Scientist: What surface does this nanobody cover on its target, a bacterial plasmid stabilization system protein?

The target sequence is: MNLPLIVNPEAEADLADAWAWYDGRRAGLGDVFLERVEEVFARIQQSPGLYAMVFQDLRLERVRRFPYVVVYPVDADQITILAVYHTSRDPRGWQHRA

The starting binder is: EVKLVESGGGLVQPGGSLRLSCAASGGFSILAVMGWYRQTPGKQRDLVADIRFSGKTNYGDSVKGRFTISRDNTKNTVYLQMNSLKPEDTAVYYCARRDPMFYRGNPEEYIYWGQGTQVTVSS

A model of the two together, with the target as the first chain:
């Protein structure tokens, strides 16, 4: 059985902000971004320990074709999405969510 | 926990209109699909309409052109405008939130349901 994947409120806000930015650039592009995010969340759930921890107990996986990373710890009973974060921003912004 | 609170049901004459509202609380998910289902005694719940965060909509065949689903993402609220109501529309209407399968750790969809609101179309 796969671990449940829980998206924290801050990560939900990250997604809404990114959606609005991309869809504002071109109608429908926000939805393409969300599709790539769903693919990443599914891969993380399928292989939660695949990538090494990069800060404390947090792991990163890149959103395909977009300059965003998904930041997540894996616990015994769940995966938590702490951030969906633009790769150009200061990583301390998501490190403080840990 | 996710809570869905419906309002706006009631008794209306054929040809009339009603507007249902569903206020969601207890967590937001941009990937969730919000919607309305209806159920008559002895039958399964049928999709009436659903709507994505983007505003993309889907309607059951029997309500196309008469019902309009919309959402206000700033209030986490979904609306169903029901026009040209018919006696066949009489049912309990349920607000629903359908989360992606991976939120549950197994392949089944995860659906939250409201308590339901009665809509009666009768002379």
């Amino acid at each position: 059985m796969n671990l449940p994947l829980i998206v924290n409120p801050e990560a939900e806000a990250d997604l809404a902000d990114a959606w609005a930015w991309y869809d504002g650039r071109r109608a429908g592009l926000g939805d393409v971004f969300l599709e790539r995010v769903e693919e990443v969340f599914a891969r993380i759930q399928q292989s939660p320990g695949l990538y090494a921890m990069v800060f404390q107990d947090l792991r990163l996986e890149r959103v395909r074709r977009f300059p965003y990373v998904v930041v997540y710890p894996v616990d015994a009973d769940q995966i938590t999405i702490l951030a969906v974060y633009h790769t150009s921003r200061d990583p301390r912004g998501w490190q403080h969510r840990a | 926990e996710v809570k869905l609170v419906e309002s706006g049901g009631g008794l209306v004459q054929p040809g009339g209109s009603l507007r249902l509202s569903c206020a969601a609380s207890g967590g937001f998910s941009i990937l969730a699909v919000m919607g309305w289902y209806r159920q008559t005694p002895g039958k399964q719940r049928d999709l009436v309409a659903d709507i994505r965060f983007s505003g993309k909509t889907n309607y059951g065949d029997s309500v196309k052109g008469r019902f309009t689903i919309s959402r206000d993402n700033t209030k986490n609220t979904v609306y169903l405008q029901m026009n040209s109501l018919k006696p066949e529309d009489t049912a309990v209407y349920y607000c629903a939130r359908r989360d992606p399968m991976f939120y549950r750790g197994n392949p089944e969809e995860y659906i939250y349901w409201g308590q339901g609101t009665q809509v009666t179309v009768s002379s």

Colleague: It covers two helices and the strand and loop at the target's N-terminus. Numbering runs sequentially along each chain, with no antibody scheme. The binder's CDR1 loop meets both helices, CDR2 sits by target Trp19 and Asp31, and CDR3 reaches the strand at target Leu5. The structures here are computed, so read every effect on binding as a prediction, not a measurement.

Scientist: Is predicted binding weaker or stronger with glutamine in place of Ile30 in CDR1 and histidine in place of Tyr103 in CDR3?

Colleague: Much weaker. At the start, Ile30 rests against target Leu15, Ala16 and Leu34, and Tyr103 against target Leu5 and Val7. More polar side chains plausibly suit these greasy patches poorly, but the candidate has no reliable placement, and neither replacement can be blamed alone.

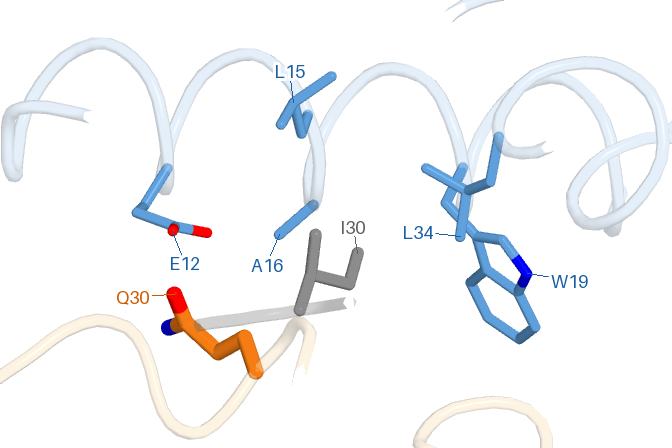
Glutamine (orange) in place of Ile30 (gray), laid onto the earlier design's pose, with target Leu15, Ala16 and Leu34 in blue. Throughout, dashed lines are the polar contacts of just the one model drawn; the description keeps to bonds found in a majority of the models.

Scientist: Does isoleucine in place of both Arg104 and Asn106 in CDR3 make a better predicted binder?

Colleague: No, a far worse one. Arg104 only grazes target Pro4, and Asn106 has no lasting contact. The candidate's position is uncertain, so contacts don't explain the drop.

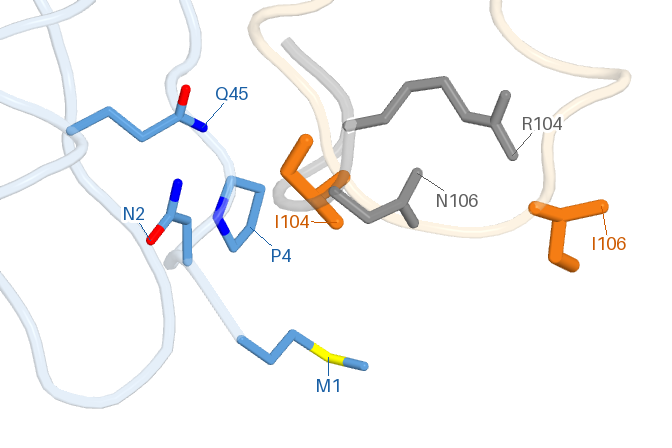
Isoleucine in place of both Arg104 and Asn106, with target Met1, Asn2, Pro4 and Gln45.

Scientist: True or false: proline in place of Gly105 in CDR3 would boost predicted affinity.

Colleague: False; it goes down. Glycine forms a backbone hydrogen bond with target Asn2, whereas proline lies against target Met1. Binder Ile30 gains contact with target Trp19, but binder Phe102 loses its backbone bond to target Leu5. Proline has no amide hydrogen and restricts the backbone, which may upset this pairing of chains.

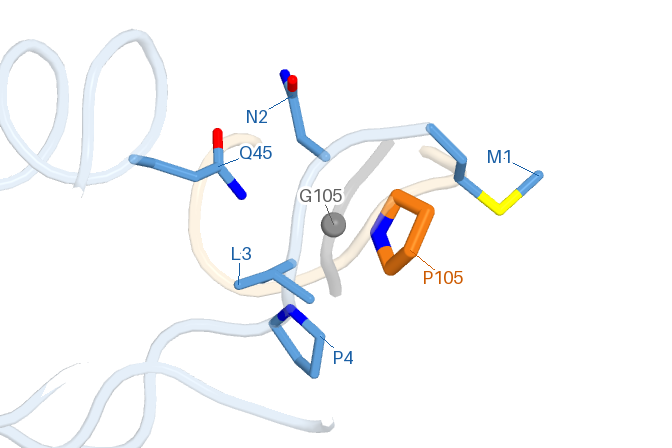
Proline in place of Gly105, with target Met1, Asn2 and Pro4.

Scientist: Take tyrosine in place of Phe53 in CDR2, with proline in place of Met101 in CDR3. Is that an improvement or a regression over the running best?

Colleague: A predicted improvement, and both carry forward. Tyrosine keeps an aromatic ring against target Trp19. Met101 has no steady partner, and proline just brushes target Gln45. Proline might stiffen the loop usefully, but the contacts change little and neither replacement is isolated.

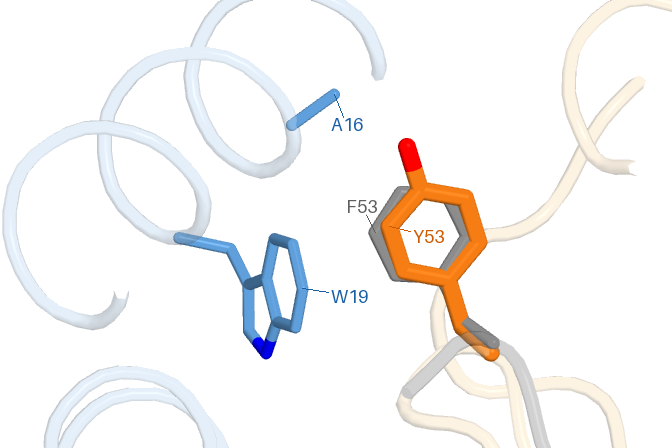
Tyrosine in place of Phe53, with target Ala16 and Trp19.

Scientist: How's binding affected by isoleucine in place of Leu31 in CDR1, with alanine in place of Thr57 in CDR2?

Colleague: Positively, in the prediction, so this becomes the running best. Isoleucine keeps leucine's contacts with target Glu38 and Phe41 but drops Leu34. Position 57 has no regular contact either way, and binder Phe102 loses a backbone hydrogen bond to target Gln45. The contacts don't account for the pair's gain.

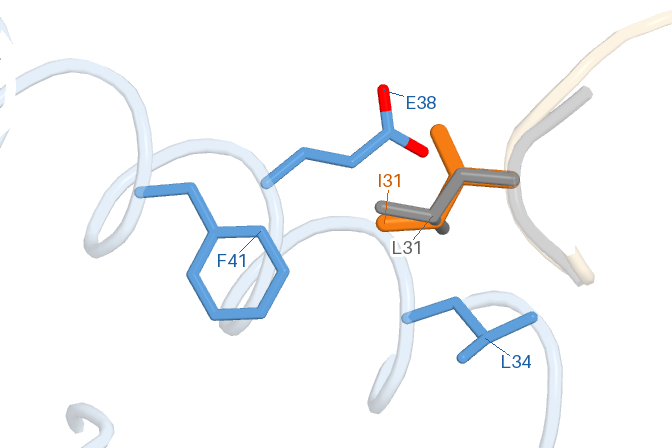
Isoleucine in place of Leu31, with target Leu34, Glu38 and Phe41.

Scientist: Does methionine in place of Ser54 in CDR2 strengthen binding?

Colleague: No, predicted binding gets much weaker. Serine nestles against target Trp19 and hydrogen-bonds to target Asp31. Methionine is longer and lacks the hydroxyl. Either difference could matter, and there is no dependable bound structure to inspect.

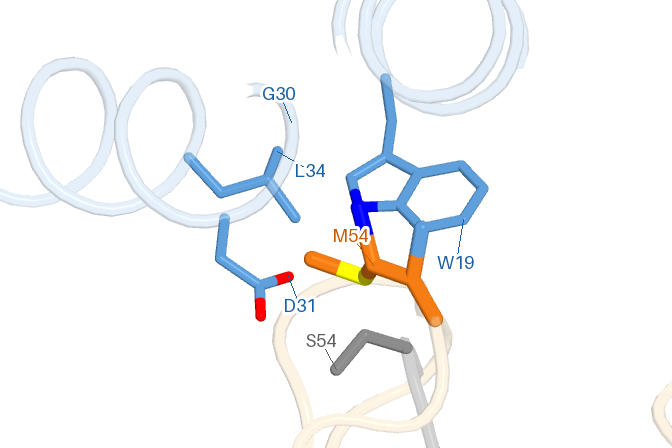
Methionine in place of Ser54, with target Trp19, Asp31 and Leu34.

Scientist: Weaker or stronger: the binder with alanine in place of Ser54?

Colleague: Far weaker, as computed, and its placement is again uncertain. Alanine is essentially serine without the hydroxyl, so crowding is an unlikely cause. Losing the hydrogen bond to target Asp31 would explain both replacements.

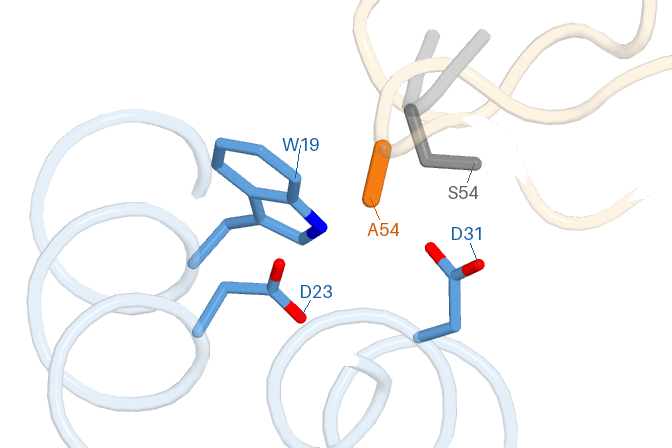
Alanine in place of Ser54, with target Trp19, Asp23 and Asp31.

Scientist: Do asparagine in place of Lys56 in CDR2 and leucine in place of Gly105 make this a better binder?

Colleague: No, a much worse one is predicted. In the running best, Lys56 forms a salt bridge with target Asp31, while Gly105 lightly touches the target's N-terminal loop and Gln45. Lost charge or added bulk could be responsible, but the candidate can't be positioned with confidence.

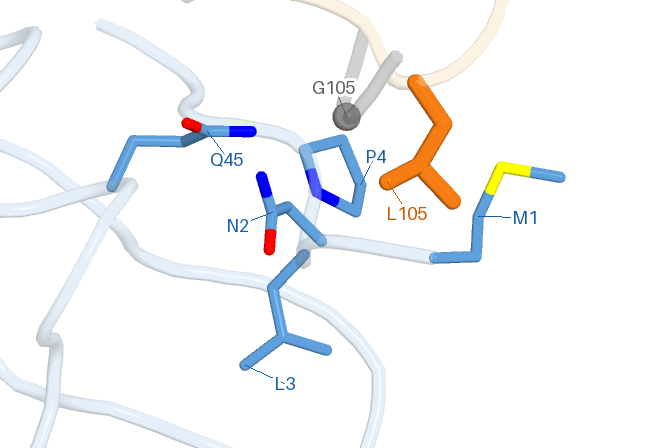
Leucine in place of Gly105, laid onto the earlier design's pose, with target Met1 through Pro4 and Gln45.

Scientist: True or false: glycine in place of Pro107 in CDR3 would raise affinity.

Colleague: True, computed affinity goes up, and the replacement is kept. Neither residue holds on to the target, but the backbones of binder Phe102 and Arg104 both gain hydrogen bonds to target Gln45. Glycine's flexibility may let the loop settle more comfortably.

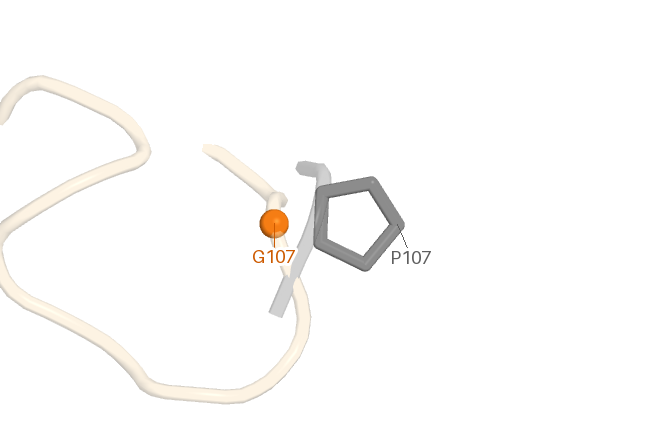
Glycine in place of Pro107, with no target residue close enough to draw.

Scientist: For binding, is arginine in place of Ile31 an improvement or a regression?

Colleague: A large predicted regression. Arginine keeps the contacts with target Glu38 and Phe41, reaches Leu34 and adds a salt bridge to Glu38, while binder Ser29 gains a hydrogen bond to target Glu12. However, target Gln45 loses its packing with binder Phe102 and its bond to binder Arg104. A long, charged side chain here may disturb CDR3 more than the salt bridge repays.

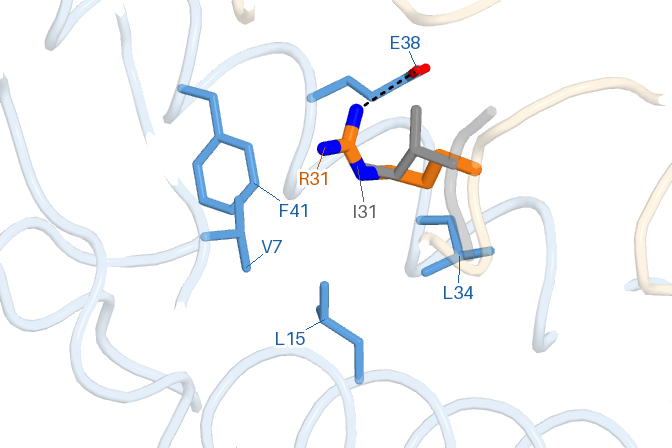
Arginine in place of Ile31, with target Leu34, Glu38 and Phe41.

Scientist: How is modelled binding affected by tyrosine in place of Phe28 in CDR1, with leucine in place of Gly105?

Colleague: Very negatively. Either ring at position 28 leans on target Glu12. Leucine meets target Pro4 but loses the backbone bond that glycine makes with target Asn2. That casts suspicion on leucine, though it isn't tested alone.

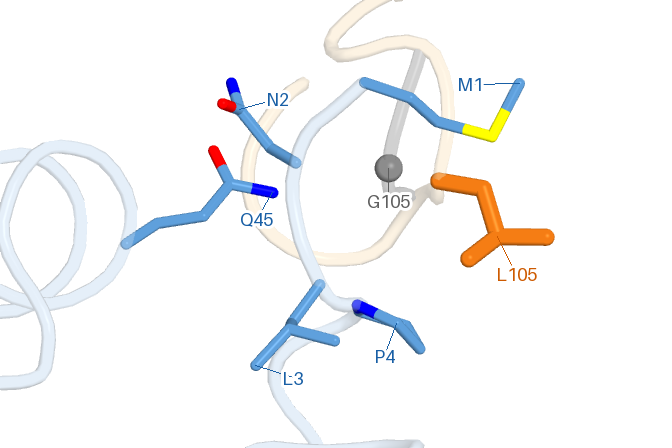
Leucine in place of Gly105, with target Met1, Asn2 and Pro4.

Scientist: Do tyrosine in place of Phe102 and threonine in place of Arg104, both in CDR3, strengthen binding?

Colleague: No, it is expected to weaken sharply. Phe102 fits against target Glu38, Phe41, Ala42 and Gln45. Tyrosine keeps the backbone bonds and adds a hydrogen bond to Glu38, but stops packing against Gln45. Threonine loses Arg104's backbone bond to Gln45 and only skims target Pro4. The looser hold on Gln45 may matter, through either replacement.

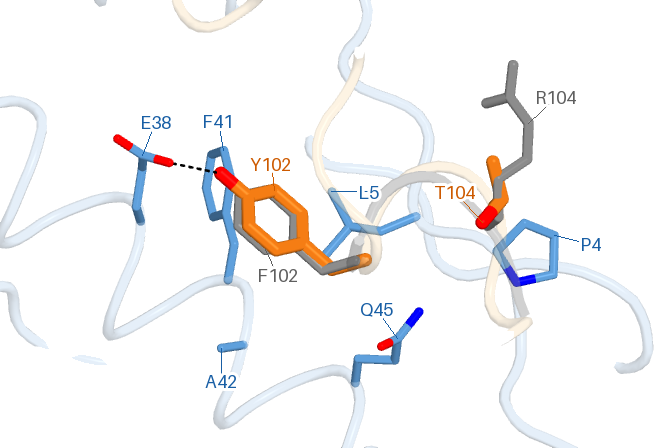
Tyrosine in place of Phe102 and threonine in place of Arg104, with target Pro4, Glu38, Phe41 and Gln45.

Scientist: Weaker or stronger: methionine in place of Tyr103, with histidine in place of Gly105?

Colleague: Much weaker, by prediction. Methionine gives up tyrosine's packing against target Leu5 and Val7, leaving only glancing contacts. Histidine keeps the backbone bond to target Asn2 and lies against target Met1 and Pro4. Elsewhere, binder Phe28 leaves target Glu12, while gains include a salt bridge from binder Arg52 to target Glu38. Uncovering the strand may outweigh those gains, though histidine could contribute too.

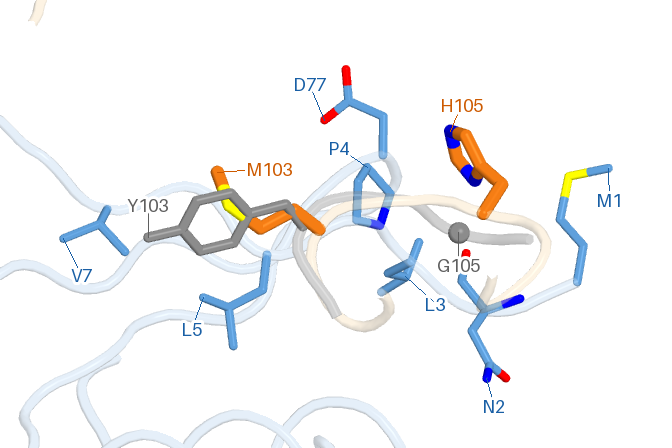
Methionine in place of Tyr103 and histidine in place of Gly105, with target Asn2, Pro4, Leu5 and Val7.

Scientist: Is it a better binder with histidine in place of Phe28 and leucine in place of Phe102?

Colleague: No, it is predicted to be far worse. One replacement changes the ring beside target Glu12, and the other removes the ring against target Phe41 and Ala42. Leucine may fill that space poorly, but without a trustworthy pose or separate variants, the cause stays open.

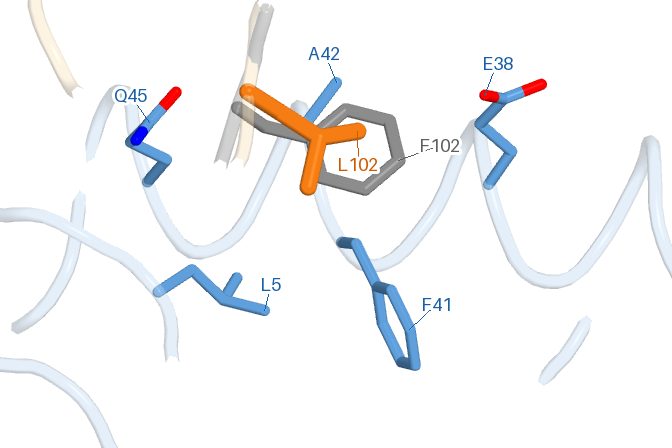
Leucine in place of Phe102, with target Glu38, Phe41, Ala42 and Gln45.

Scientist: True or false: arginine in place of Tyr103 would boost affinity.

Colleague: False; modelled affinity falls steeply. Tyrosine covers target Leu5 and Val7, whereas arginine merely grazes target Pro4 and Leu5. Binder Phe102 gains packing against Leu5 but loses it against target Glu38, Ala42 and Gln45. This suggests that Tyr103 both covers the strand and helps seat its neighbour.

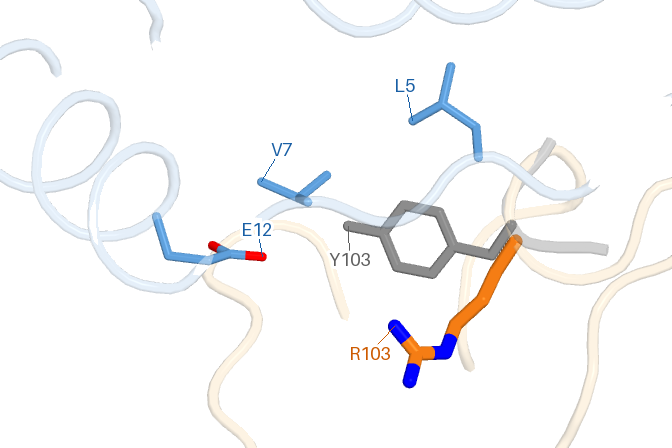
Arginine in place of Tyr103, with target Leu5, Val7 and Glu12.

Scientist: Is the candidate with histidine in place of Ser29 in CDR1 and tyrosine in place of Ser54 an improvement or a regression?

Colleague: A severe regression in predicted binding, with no convincing placement. Ser29 hardly meets target Glu12, while Ser54 bonds to target Asp31. Tyrosine carries its hydroxyl much farther out and probably can't reproduce that bond, although histidine may share the blame.

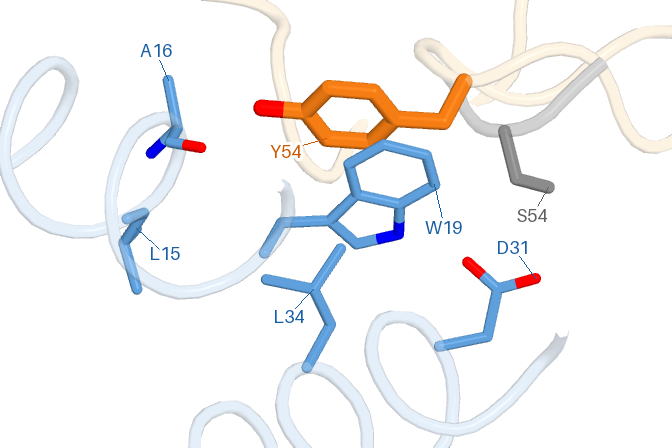
Tyrosine in place of Ser54, with target Trp19, Asp31 and Leu34.

Scientist: Does valine in place of Ile30 strengthen binding?

Colleague: No, predicted binding stays about the same, and the running best keeps isoleucine. Valine retains the backbone bond to target Glu12 and the packing against target Leu15, Ala16 and Leu34, but misses Trp19. Binder Ile31 picks up target Leu15 and binder Tyr53 picks up target Ala16, while binder Phe28 leaves Glu12. The patch seems to tolerate a slightly smaller hydrophobic side chain.

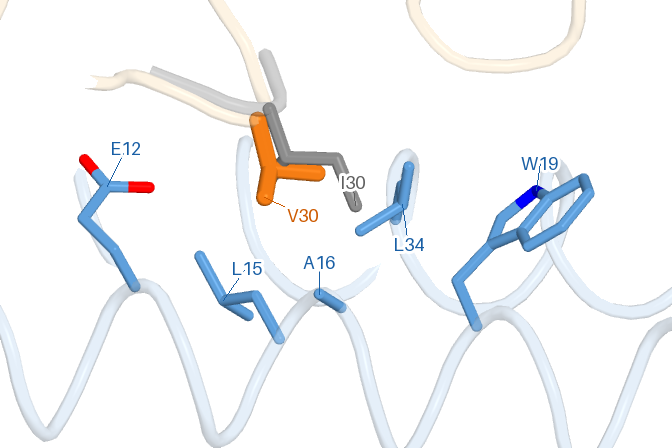
Valine in place of Ile30, with target Leu15, Ala16, Trp19 and Leu34.

Scientist: Which design ranks highest overall?

Colleague: The one with isoleucine in place of Leu31, tyrosine in place of Phe53, alanine in place of Thr57, proline in place of Met101 and glycine in place of Pro107. Its predicted binding is far better than the start's, and its interface is modelled with confidence.

Its sequence is: EVKLVESGGGLVQPGGSLRLSCAASGGFSIIAVMGWYRQTPGKQRDLVADIRYSGKANYGDSVKGRFTISRDNTKNTVYLQMNSLKPEDTAVYYCARRDPPFYRGNGEEYIYWGQGTQVTVSS

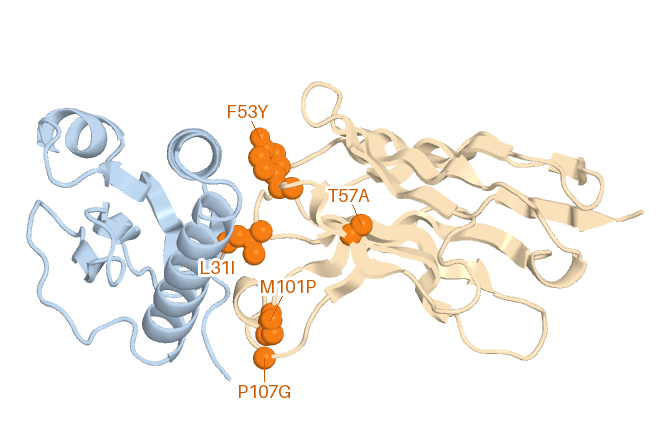
The whole final complex, with the target pale blue, the binder pale orange and side chains that differ from the start as orange spheres.

Scientist: So what does this target want from a binder?

Colleague: In CDR1, the predictions favor branched hydrophobic side chains: isoleucine or valine at 30, against target Leu15, Ala16 and Leu34, and isoleucine at 31, against target Glu38 and Phe41. In CDR2, they favor an aromatic ring at 53 beside target Trp19, and serine at 54 to bond with target Asp31.

In CDR3, they favor phenylalanine at 102 against the helix and tyrosine at 103 over the strand. Glycine suits 105 and 107, in a loop whose backbone bonds to target Asn2, Leu5 and Gln45. The exact choices at 31, 53 and 102 are less certain because they rest largely on paired replacements.

The predictions argue against arginine at binder positions 31 or 103, giving up Ser54, and proline or probably any bulky residue at 105. They also discourage adding a salt bridge or hydrogen bond at the expense of CDR3's existing fit.